# Mutations at the interface between a minibinder and a TIGR01244 family phosphatase

A histidine, carried on a loop just ahead of a serine and a glycine, marks the site studied here on a TIGR01244 family phosphatase from Hyphomicrobiales. The binder is a 91-residue minibinder. All structures are predictions, and every binding outcome is computed from them rather than measured.

Target sequence: MTTGVDRGLPADMREIGESFAVSGQISLAHVRAIADAGFSVIICNRPDGEAPDQPGAAQIETEARRLGLAFHYIPVFHSGLTSENVEATRRAVSQADGPIFAYCRSGARSSNLHALTMS

Starting binder: MSEEIAEEVAEMSPEEFREFFEKLLENEEGSPIEAAEVLSYLLQNGMYPHVRVAADVYAEKVRSGELDEEDAEEYASLVRFIREILEEHQQ

In silico complex, binder last:
Amino acid sequence: MTTGVDRGLPADMREIGESFAVSGQISLAHVRAIADAGFSVIICNRPDGEAPDQPGAAQIETEARRLGLAFHYIPVFHSGLTSENVEATRRAVSQADGPIFAYCRSGARSSNLHALTMS
Amino acid sequence: MSEEIAEEVAEMSPEEFREFFEKLLENEEGSPIEAAEVLSYLLQNGMYPHVRVAADVYAEKVRSGELDEEDAEEYASLVRFIREILEEHQQ
């Protein structure tokens, strides 16, 4: 399995099909690598404030938009996945002009949400 | 999820799938993401008996007490959502 480490992508990145990848928490440096790899969209599924040193979604959004990426904040809280999460993800997918990169703490919530969107 | 795994899952009965999915969720880094890929495959292909088994396995993992509180809550919420989907597809 090829990881994205050689291109500066998150080491734990996994592709879920040809147009959707997931990972755990990303850094601002990862945003540049994600853009350079040809992704068009970043989805943040991690609510702000889960860890004290977590980059804020707004910081990631600012860098994503500077590099020409669309950004969606669709937080999945521990209280559960919701219909609103699924609907927002479907809208993000329908609007995407290219591959989507989604992240949360470990990638698991992002993967589960993708599964439930049936896209 | 590799095409080899998808082909294997497509051939499994729900009972065979239970054993497969239980092993998939045992103690490996990355296994939650791989399990989510399998769940996605099941939903996309309308394999609702297997989806029900997946929900039961996640629920058993929660009841086992092996997960920390955050992971247990995440799995419990996933189970609730999956069961709502299953109810929508039953008359």
């Amino acid at each position: 399995m090829t990881t994205g480490v050689d291109r500066g992508l998150p080491a734990d990145m996994r592709e879920i099909g040809e147009s959707f990848a997931v990972s755990g928490q990303i850094s601002l440096a990862h945003v540049r690598a994600i853009a350079d790899a040809g992704f068009s969209v970043i989805i943040c599924n991690r609510p702000d404030g889960e860890a004290p040193d977590q980059p804020g979604a707004a910081q990631i959004e600012t860098e994503a938009r500077r590099l020409g990426l669309a950004f969606h904040y669709i937080p999945v809280f521990h209280s559960g996945l919701t219909s609103e999460n699924v609907e927002a993800t479907r809208r993000a997918v329908s609007q995407a002009d290219g591959p989507i990169f989604a992240y949360c703490r470990s990638g698991a919530r992002s993967s589960n949400l993708h599964a439930l969107t049936m896209s | 999820m590799s095409e080899e795994i998808a082909e294997e899952v497509a051939e499994m009965s729900p009972e065979e799938f239970r054993e497969f999915f239980e092993k998939l969720l045992e103690n490996e880094e990355g296994s939650p993401i791989e399990a989510a890929e399998v769940l996605s495959y099941l939903l996309q292909n309308g394999m609702y008996p297997h989806v029900r088994v997946a929900a039961d396995v996640y629920a058993e993992k929660v009841r086992s007490g092996e997960l920390d509180e955050e992971d247990a809550e995440e799995y419990a919420s996933l189970v609730r959502f999956i069961r709502e989907i299953l109810e929508e597809h039953q008359q």

In the starting model, binder helix 5 meets the target's His78 loop and nearby Arg105 and Arg109. Binder helix 3 lies across the target's strand residues Arg14, Ile16 and Val22 and the helix bearing Ala115. Each step mutates the current lead, the best design so far, and is judged against it.

## Serine 77 to asparagine

Under the serine 77 to asparagine variant, interaction with the target is predicted to be strongly disfavoured. Binder Ser77 rests against the target's loop at Gly80, whereas the variant cannot be placed reliably. Glycine allows a close approach, which may leave no room for the larger amide.

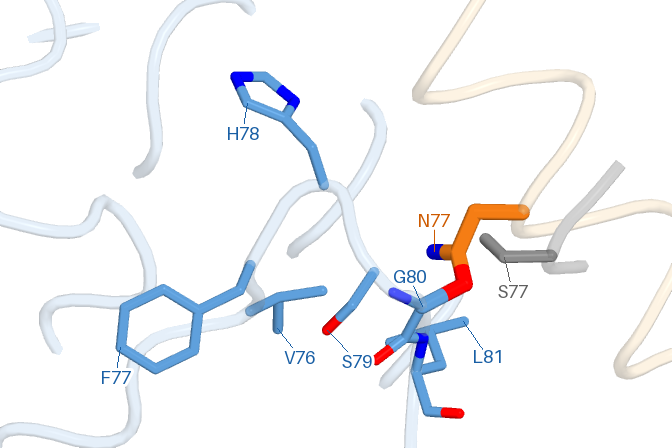
Serine 77 to asparagine near target His78, Gly80 and Leu81, with the old side chain gray, the new one orange and target residues blue. Each close-up shows one of several predicted models, with close polar atoms joined by dashes; the text goes by what most predictions agree on, which may be fewer bonds.

## Proline 32 to threonine and glutamate 37 to phenylalanine

Proline 32 to threonine with glutamate 37 to phenylalanine merits attention because it impairs predicted binding. On helix 3, Thr32 sits more fully against target Ala108 than proline does, while Phe37 only grazes target Ile16, against which glutamate packs. Neither mutation can be blamed alone.

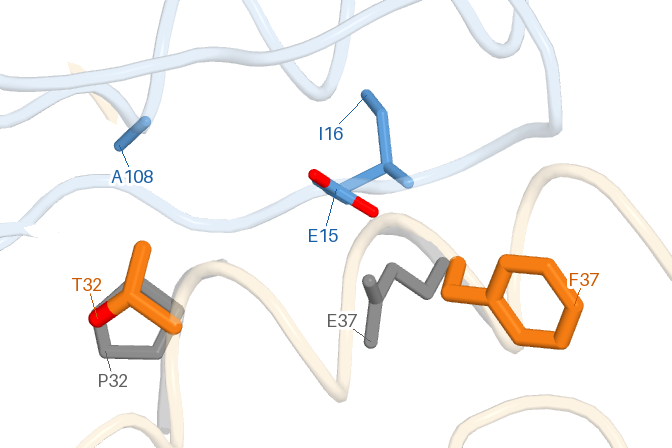
Proline 32 to threonine and glutamate 37 to phenylalanine, with target Glu15, Ile16 and Ala108.

## Isoleucine 33 to tyrosine and aspartate 71 to tyrosine

Owing to isoleucine 33 to tyrosine and aspartate 71 to tyrosine, the modelled complex weakens greatly. Binder Ile33 nestles among target Arg14, Val22 and Gly107, and binder Asp71 brushes target Arg105. With both tyrosines, no dependable arrangement emerges. Crowding at position 33 or lost negative charge near the arginine could each contribute.

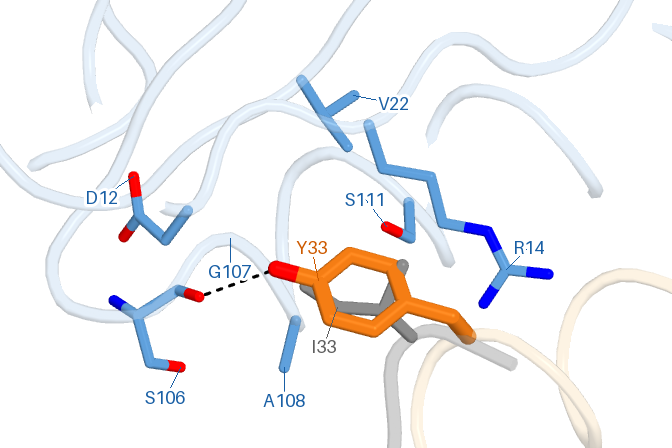
Isoleucine 33 to tyrosine, with target Arg14, Val22, Gly107 and Ser111.

## Leucine 43 to glutamine

The reading on leucine 43 to glutamine is a probable large loss of predicted affinity. Leu43, on helix 3, only skims target Ala115 and Leu116, yet the variant has no trustworthy placement. Such light contacts hardly explain the loss, although a polar amide may suit this nonpolar patch poorly.

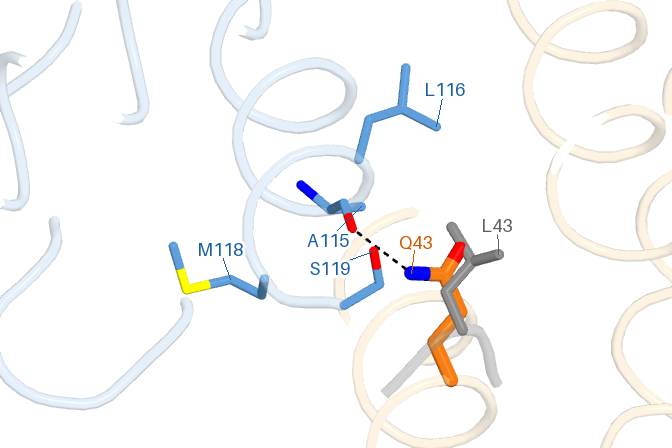
Leucine 43 to glutamine, with target Ala115, Leu116, Met118 and Ser119.

## Leucine 39 to methionine

Within the binder, the leucine 39 to methionine mutation sharply decreases computed affinity. Leu39 of helix 3 lies against target Ala115, and with methionine the binding geometry becomes uncertain. Both are hydrophobic, so leucine's branched shape may be what matters.

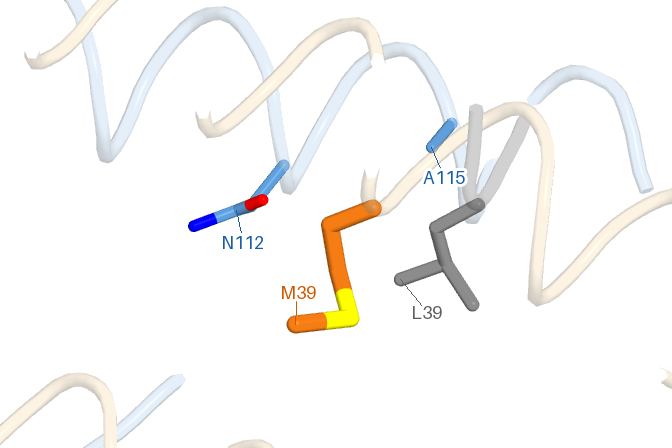
Leucine 39 to methionine, with target Asn112 and Ala115.

## Arginine 80 to glutamine

Given arginine 80 to glutamine, binding is expected to be much diminished. Arg80, on helix 5, donates a hydrogen bond to the backbone of target Ser79. The variant finds no convincing position on the target, perhaps because the shorter glutamine cannot reach the loop.

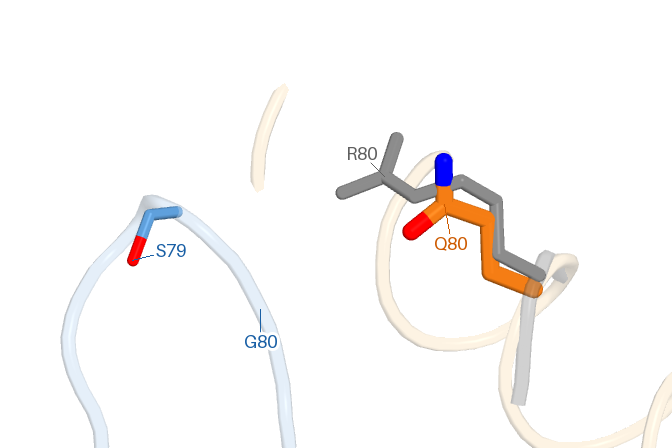
Arginine 80 to glutamine, with the variant laid onto the earlier pose beside target Ser79 and Gly80.

## Isoleucine 33 to threonine

With isoleucine 33 changed to threonine, interaction is predicted to be disfavoured. Binder Thr33 retains target Arg14 but gives up Val22 and Gly107. A smaller, more polar side chain apparently fills this space less well, even with isoleucine's branching preserved.

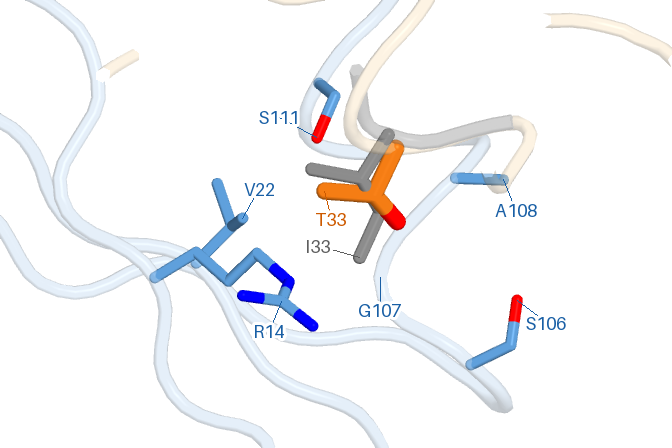
Isoleucine 33 to threonine, with target Arg14, Val22 and Gly107.

## Glutamine 44 to lysine

Glutamine 44 to lysine merits attention because it greatly improves predicted binding. On helix 3, Gln44 scarcely reaches target Met118 and Ser119, whereas Lys44 lies against Met118, plausibly through its long aliphatic stem. Binder Leu43, Leu78 and Ile85 also gain packing against target Met118, Leu81 and Ser119 respectively, suggesting that both helices seat more closely. The variant becomes the current lead.

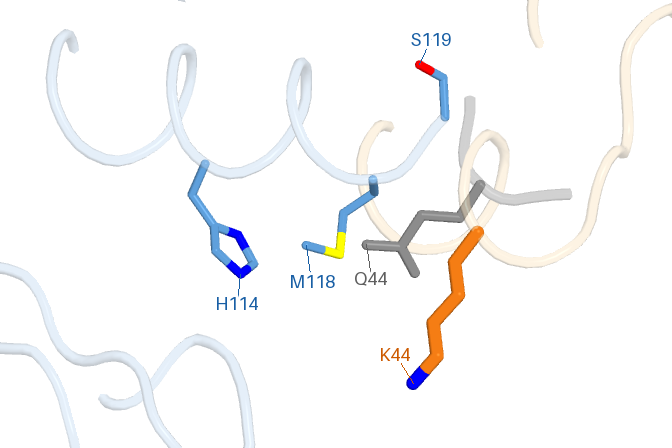
Glutamine 44 to lysine, with target His114, Met118 and Ser119.

## Isoleucine 85 to leucine

As a result of isoleucine 85 to leucine, the modelled complex weakens markedly. Ile85, on helix 5, meets target Ser119, but leucine holds no consistent contact, and binder Leu43 also parts from target Met118. The two side chains are isomers, which points to shape rather than size.

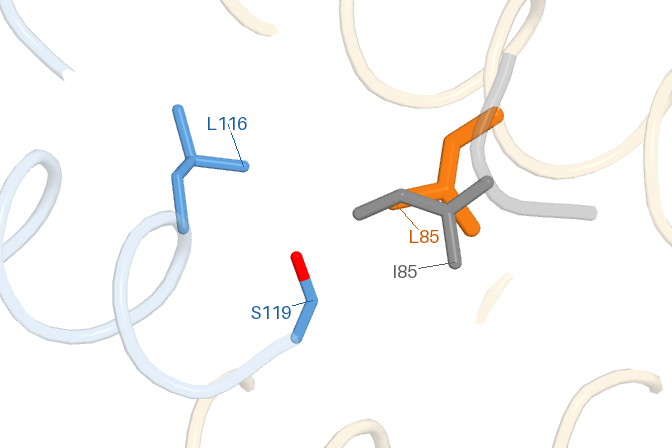
Isoleucine 85 to leucine, with target Leu116 and Ser119.

## Leucine 78 to tyrosine

For leucine 78 to tyrosine, the predicted outcome is a large loss of affinity. Leu78 of helix 5 spans target Leu81, Asn112 and Leu116, and tyrosine keeps only Asn112. Binder Ile33 and Leu43 also lose target Ser111 and Met118 respectively, as though the bulky phenol props the interface open.

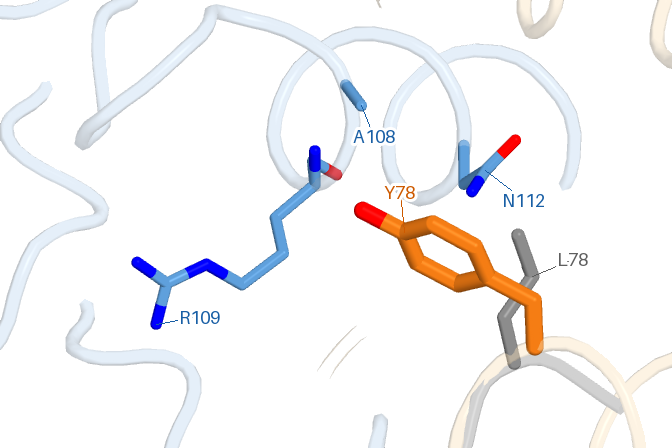
Leucine 78 to tyrosine, with the old binder laid onto the new pose beside target Ala108, Arg109 and Asn112.

## Glutamate 74 to aspartate

In the binder, glutamate 74 to aspartate increases computed affinity. Glu74, on helix 5, forms a salt bridge with target Arg109. Asp74 still touches that arginine without the bridge, and now both packs against and hydrogen-bonds to target His78.

The shorter acid seems better matched to the histidine, enough to offset losing binder Ala36's contact with target Asn112 and binder Glu37's salt bridge with target Arg14. Asp74 joins Lys44 in the current lead.

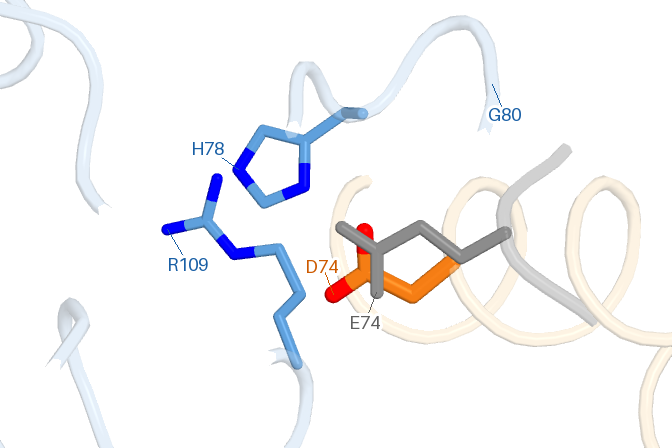
Glutamate 74 to aspartate, with target His78, Gly80 and Arg109.

## Glutamate 37 to methionine and serine 40 to alanine

Given glutamate 37 to methionine and serine 40 to alanine, binding is expected to improve. These helix 3 positions keep their respective target partners, Ile16 and Ala115, and binder Ala36 regains target Asn112. Both mutations set a nonpolar side chain against a nonpolar partner, a likely benefit, though their contributions cannot be separated. Both pass into the current lead.

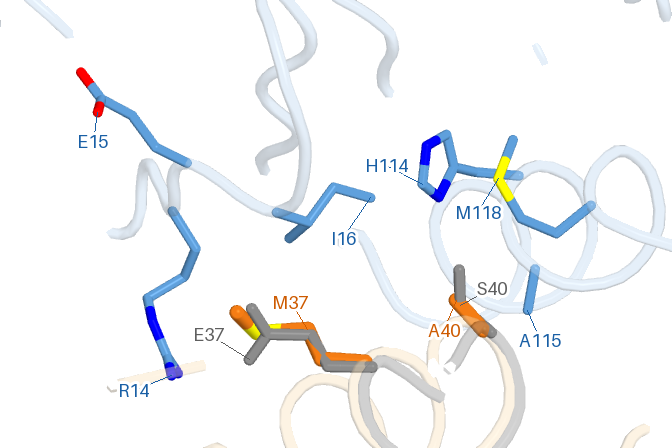
Glutamate 37 to methionine and serine 40 to alanine, with target Arg14, Ile16, Ala115 and Met118.

## Glutamate 73 to glutamine and phenylalanine 81 to valine

Under glutamate 73 to glutamine and phenylalanine 81 to valine, interaction is predicted to be essentially unaffected. On helix 5, Gln73 stays against target His78. Phe81 covers target Leu81, Thr82, Ser83, Val86 and Leu116, of which valine keeps only Leu116.

Binder Asp71 loses its salt bridge to target Arg105, and binder Leu78 leaves target Leu81. New hydrogen bonds may compensate, from binder Arg80 to the target's Leu81 backbone and from binder Glu84 to target Ser83. Neither mutation is retained.

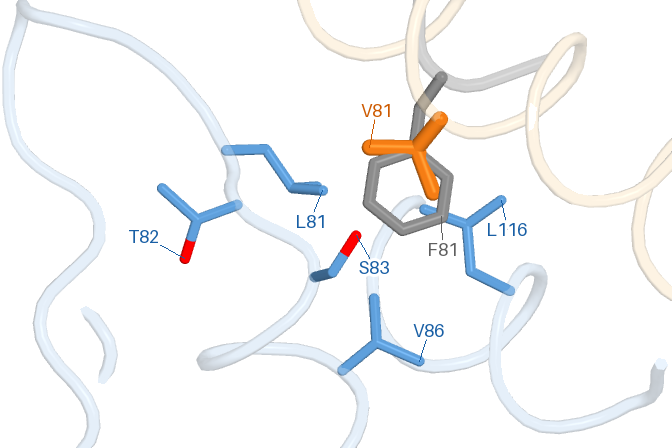
Phenylalanine 81 to valine, with target Leu81, Thr82, Ser83, Val86 and Leu116.

## Isoleucine 33 to glycine

Isoleucine 33 to glycine is of interest because it severely impairs predicted binding. Packing against target Arg14, Val22, Gly107 and Ser111 gives way to a faint touch on Ile16. Helix 3 loosens elsewhere, including the salt bridge from binder Glu34 to target Arg14. Binder Asp68 and Glu70 gain contacts with target Arg105, and binder Asp71 with target Ser106, but these apparently cannot replace the missing side chain.

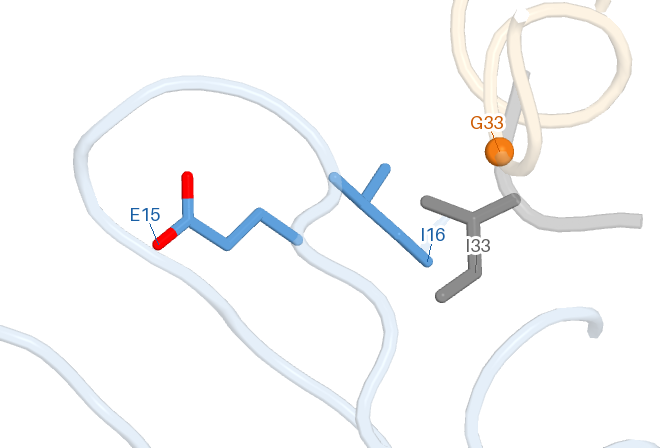
Isoleucine 33 to glycine, with the old binder laid onto the new pose beside target Glu15 and Ile16.

## Alanine 40 to phenylalanine and leucine 43 to tyrosine

Owing to alanine 40 to phenylalanine and leucine 43 to tyrosine, the modelled complex weakens substantially. Binder Phe40 still meets target Ala115, but Tyr43 keeps none of leucine's contacts with target Leu116, Met118 and Ser119. The binder shifts, with helix 3 gaining target Ser106 and Ala108 while leaving Ser111 and Asn112. Together the rings are probably too bulky for the closely apposed helices.

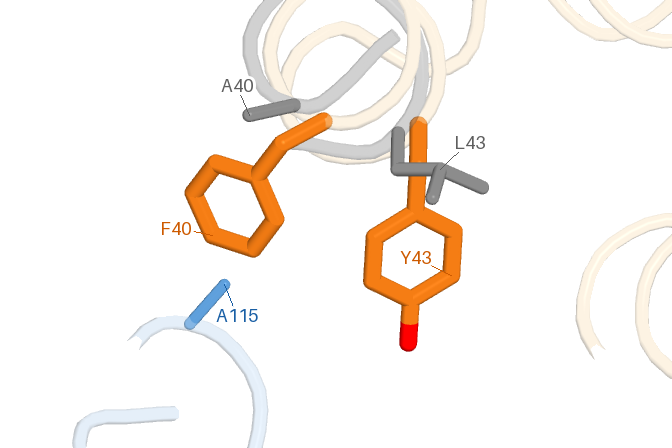
Alanine 40 to phenylalanine and leucine 43 to tyrosine, with the old binder laid onto the new pose beside target Ala115.

## Methionine 37 to tyrosine

The reading on methionine 37 to tyrosine is a probable steep fall in predicted affinity. Tyrosine keeps target Ile16 and adds Gly17, but binder Leu43 loses target Met118. A rigid ring may disturb the seating of helix 3 where flexible methionine adapts, consistent with the earlier paired step containing Phe37.

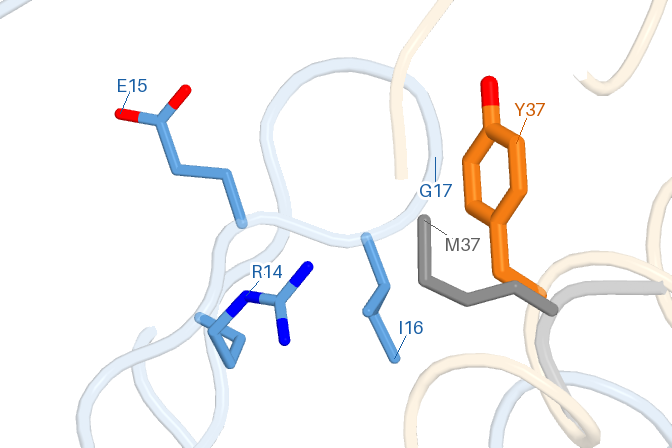
Methionine 37 to tyrosine, with target Arg14, Glu15, Ile16 and Gly17.

## Glutamate 73 to serine

Within the binder, glutamate 73 to serine does not appreciably alter computed affinity. Packing against target His78 is exchanged for a hydrogen bond to its backbone, seemingly an even trade. The current lead stands.

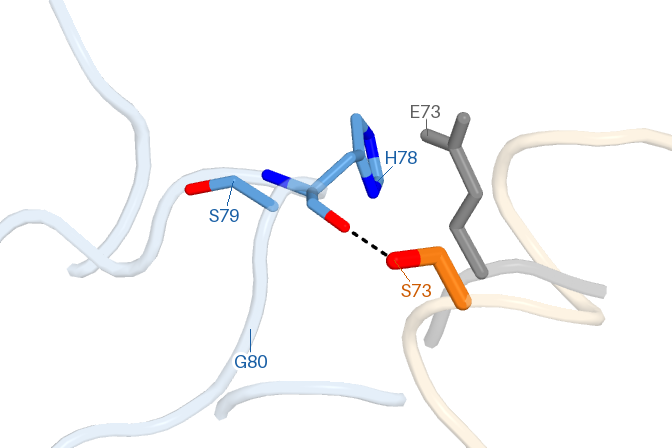
Glutamate 73 to serine, with target His78, Ser79 and Gly80.

## The resulting design and the target's preferences

The best design carries glutamate 37 to methionine, serine 40 to alanine, glutamine 44 to lysine and glutamate 74 to aspartate. Its interface is modelled confidently, and its predicted binding is far better than that of the starting binder.

Final binder: MSEEIAEEVAEMSPEEFREFFEKLLENEEGSPIEAAMVLAYLLKNGMYPHVRVAADVYAEKVRSGELDEEDAEDYASLVRFIREILEEHQQ

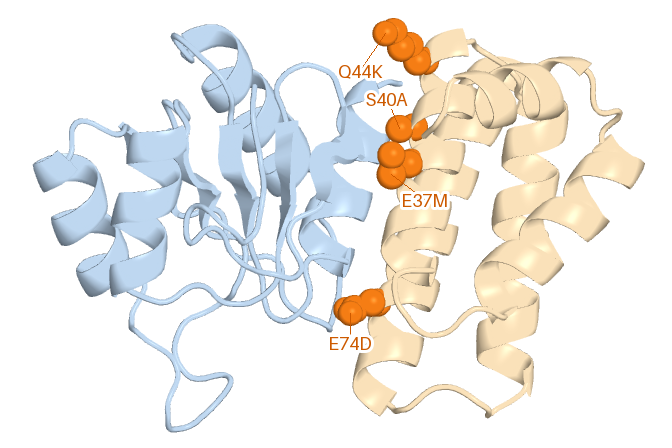
The whole final complex, with the target pale blue, the binder pale orange and side chains that differ from the start as orange spheres.

On binder helix 3, the predictions favour a closely fitted aliphatic face: Ile33 among target Arg14, Val22, Gly107 and Ser111, Leu39 against target Ala115, and Leu43 and Lys44 at target Met118. Binder Met37 and Ala40, facing target Ile16 and Ala115, are favoured as a pair.

On helix 5, they favour a short acid at position 74 beside target His78, a small serine at 77 against target Gly80, and arginine at 80 near the loop backbone. Binder Leu78 and Ile85 supply branched hydrophobic packing, while Glu70 and Asp71 pair with target Arg105. Binder position 73 accepts other polar residues, and Phe81, despite its broad contacts, can give way to valine, at least alongside Gln73.

The predictions argue against shrinking binder Ile33 or making Leu43 polar, and every step that introduces an aromatic ring fares worse, although several involve paired mutations. Even conservative exchanges at binder positions 39, 77 and 85 are costly, so the models favour matching side-chain shape to this surface as carefully as its chemistry.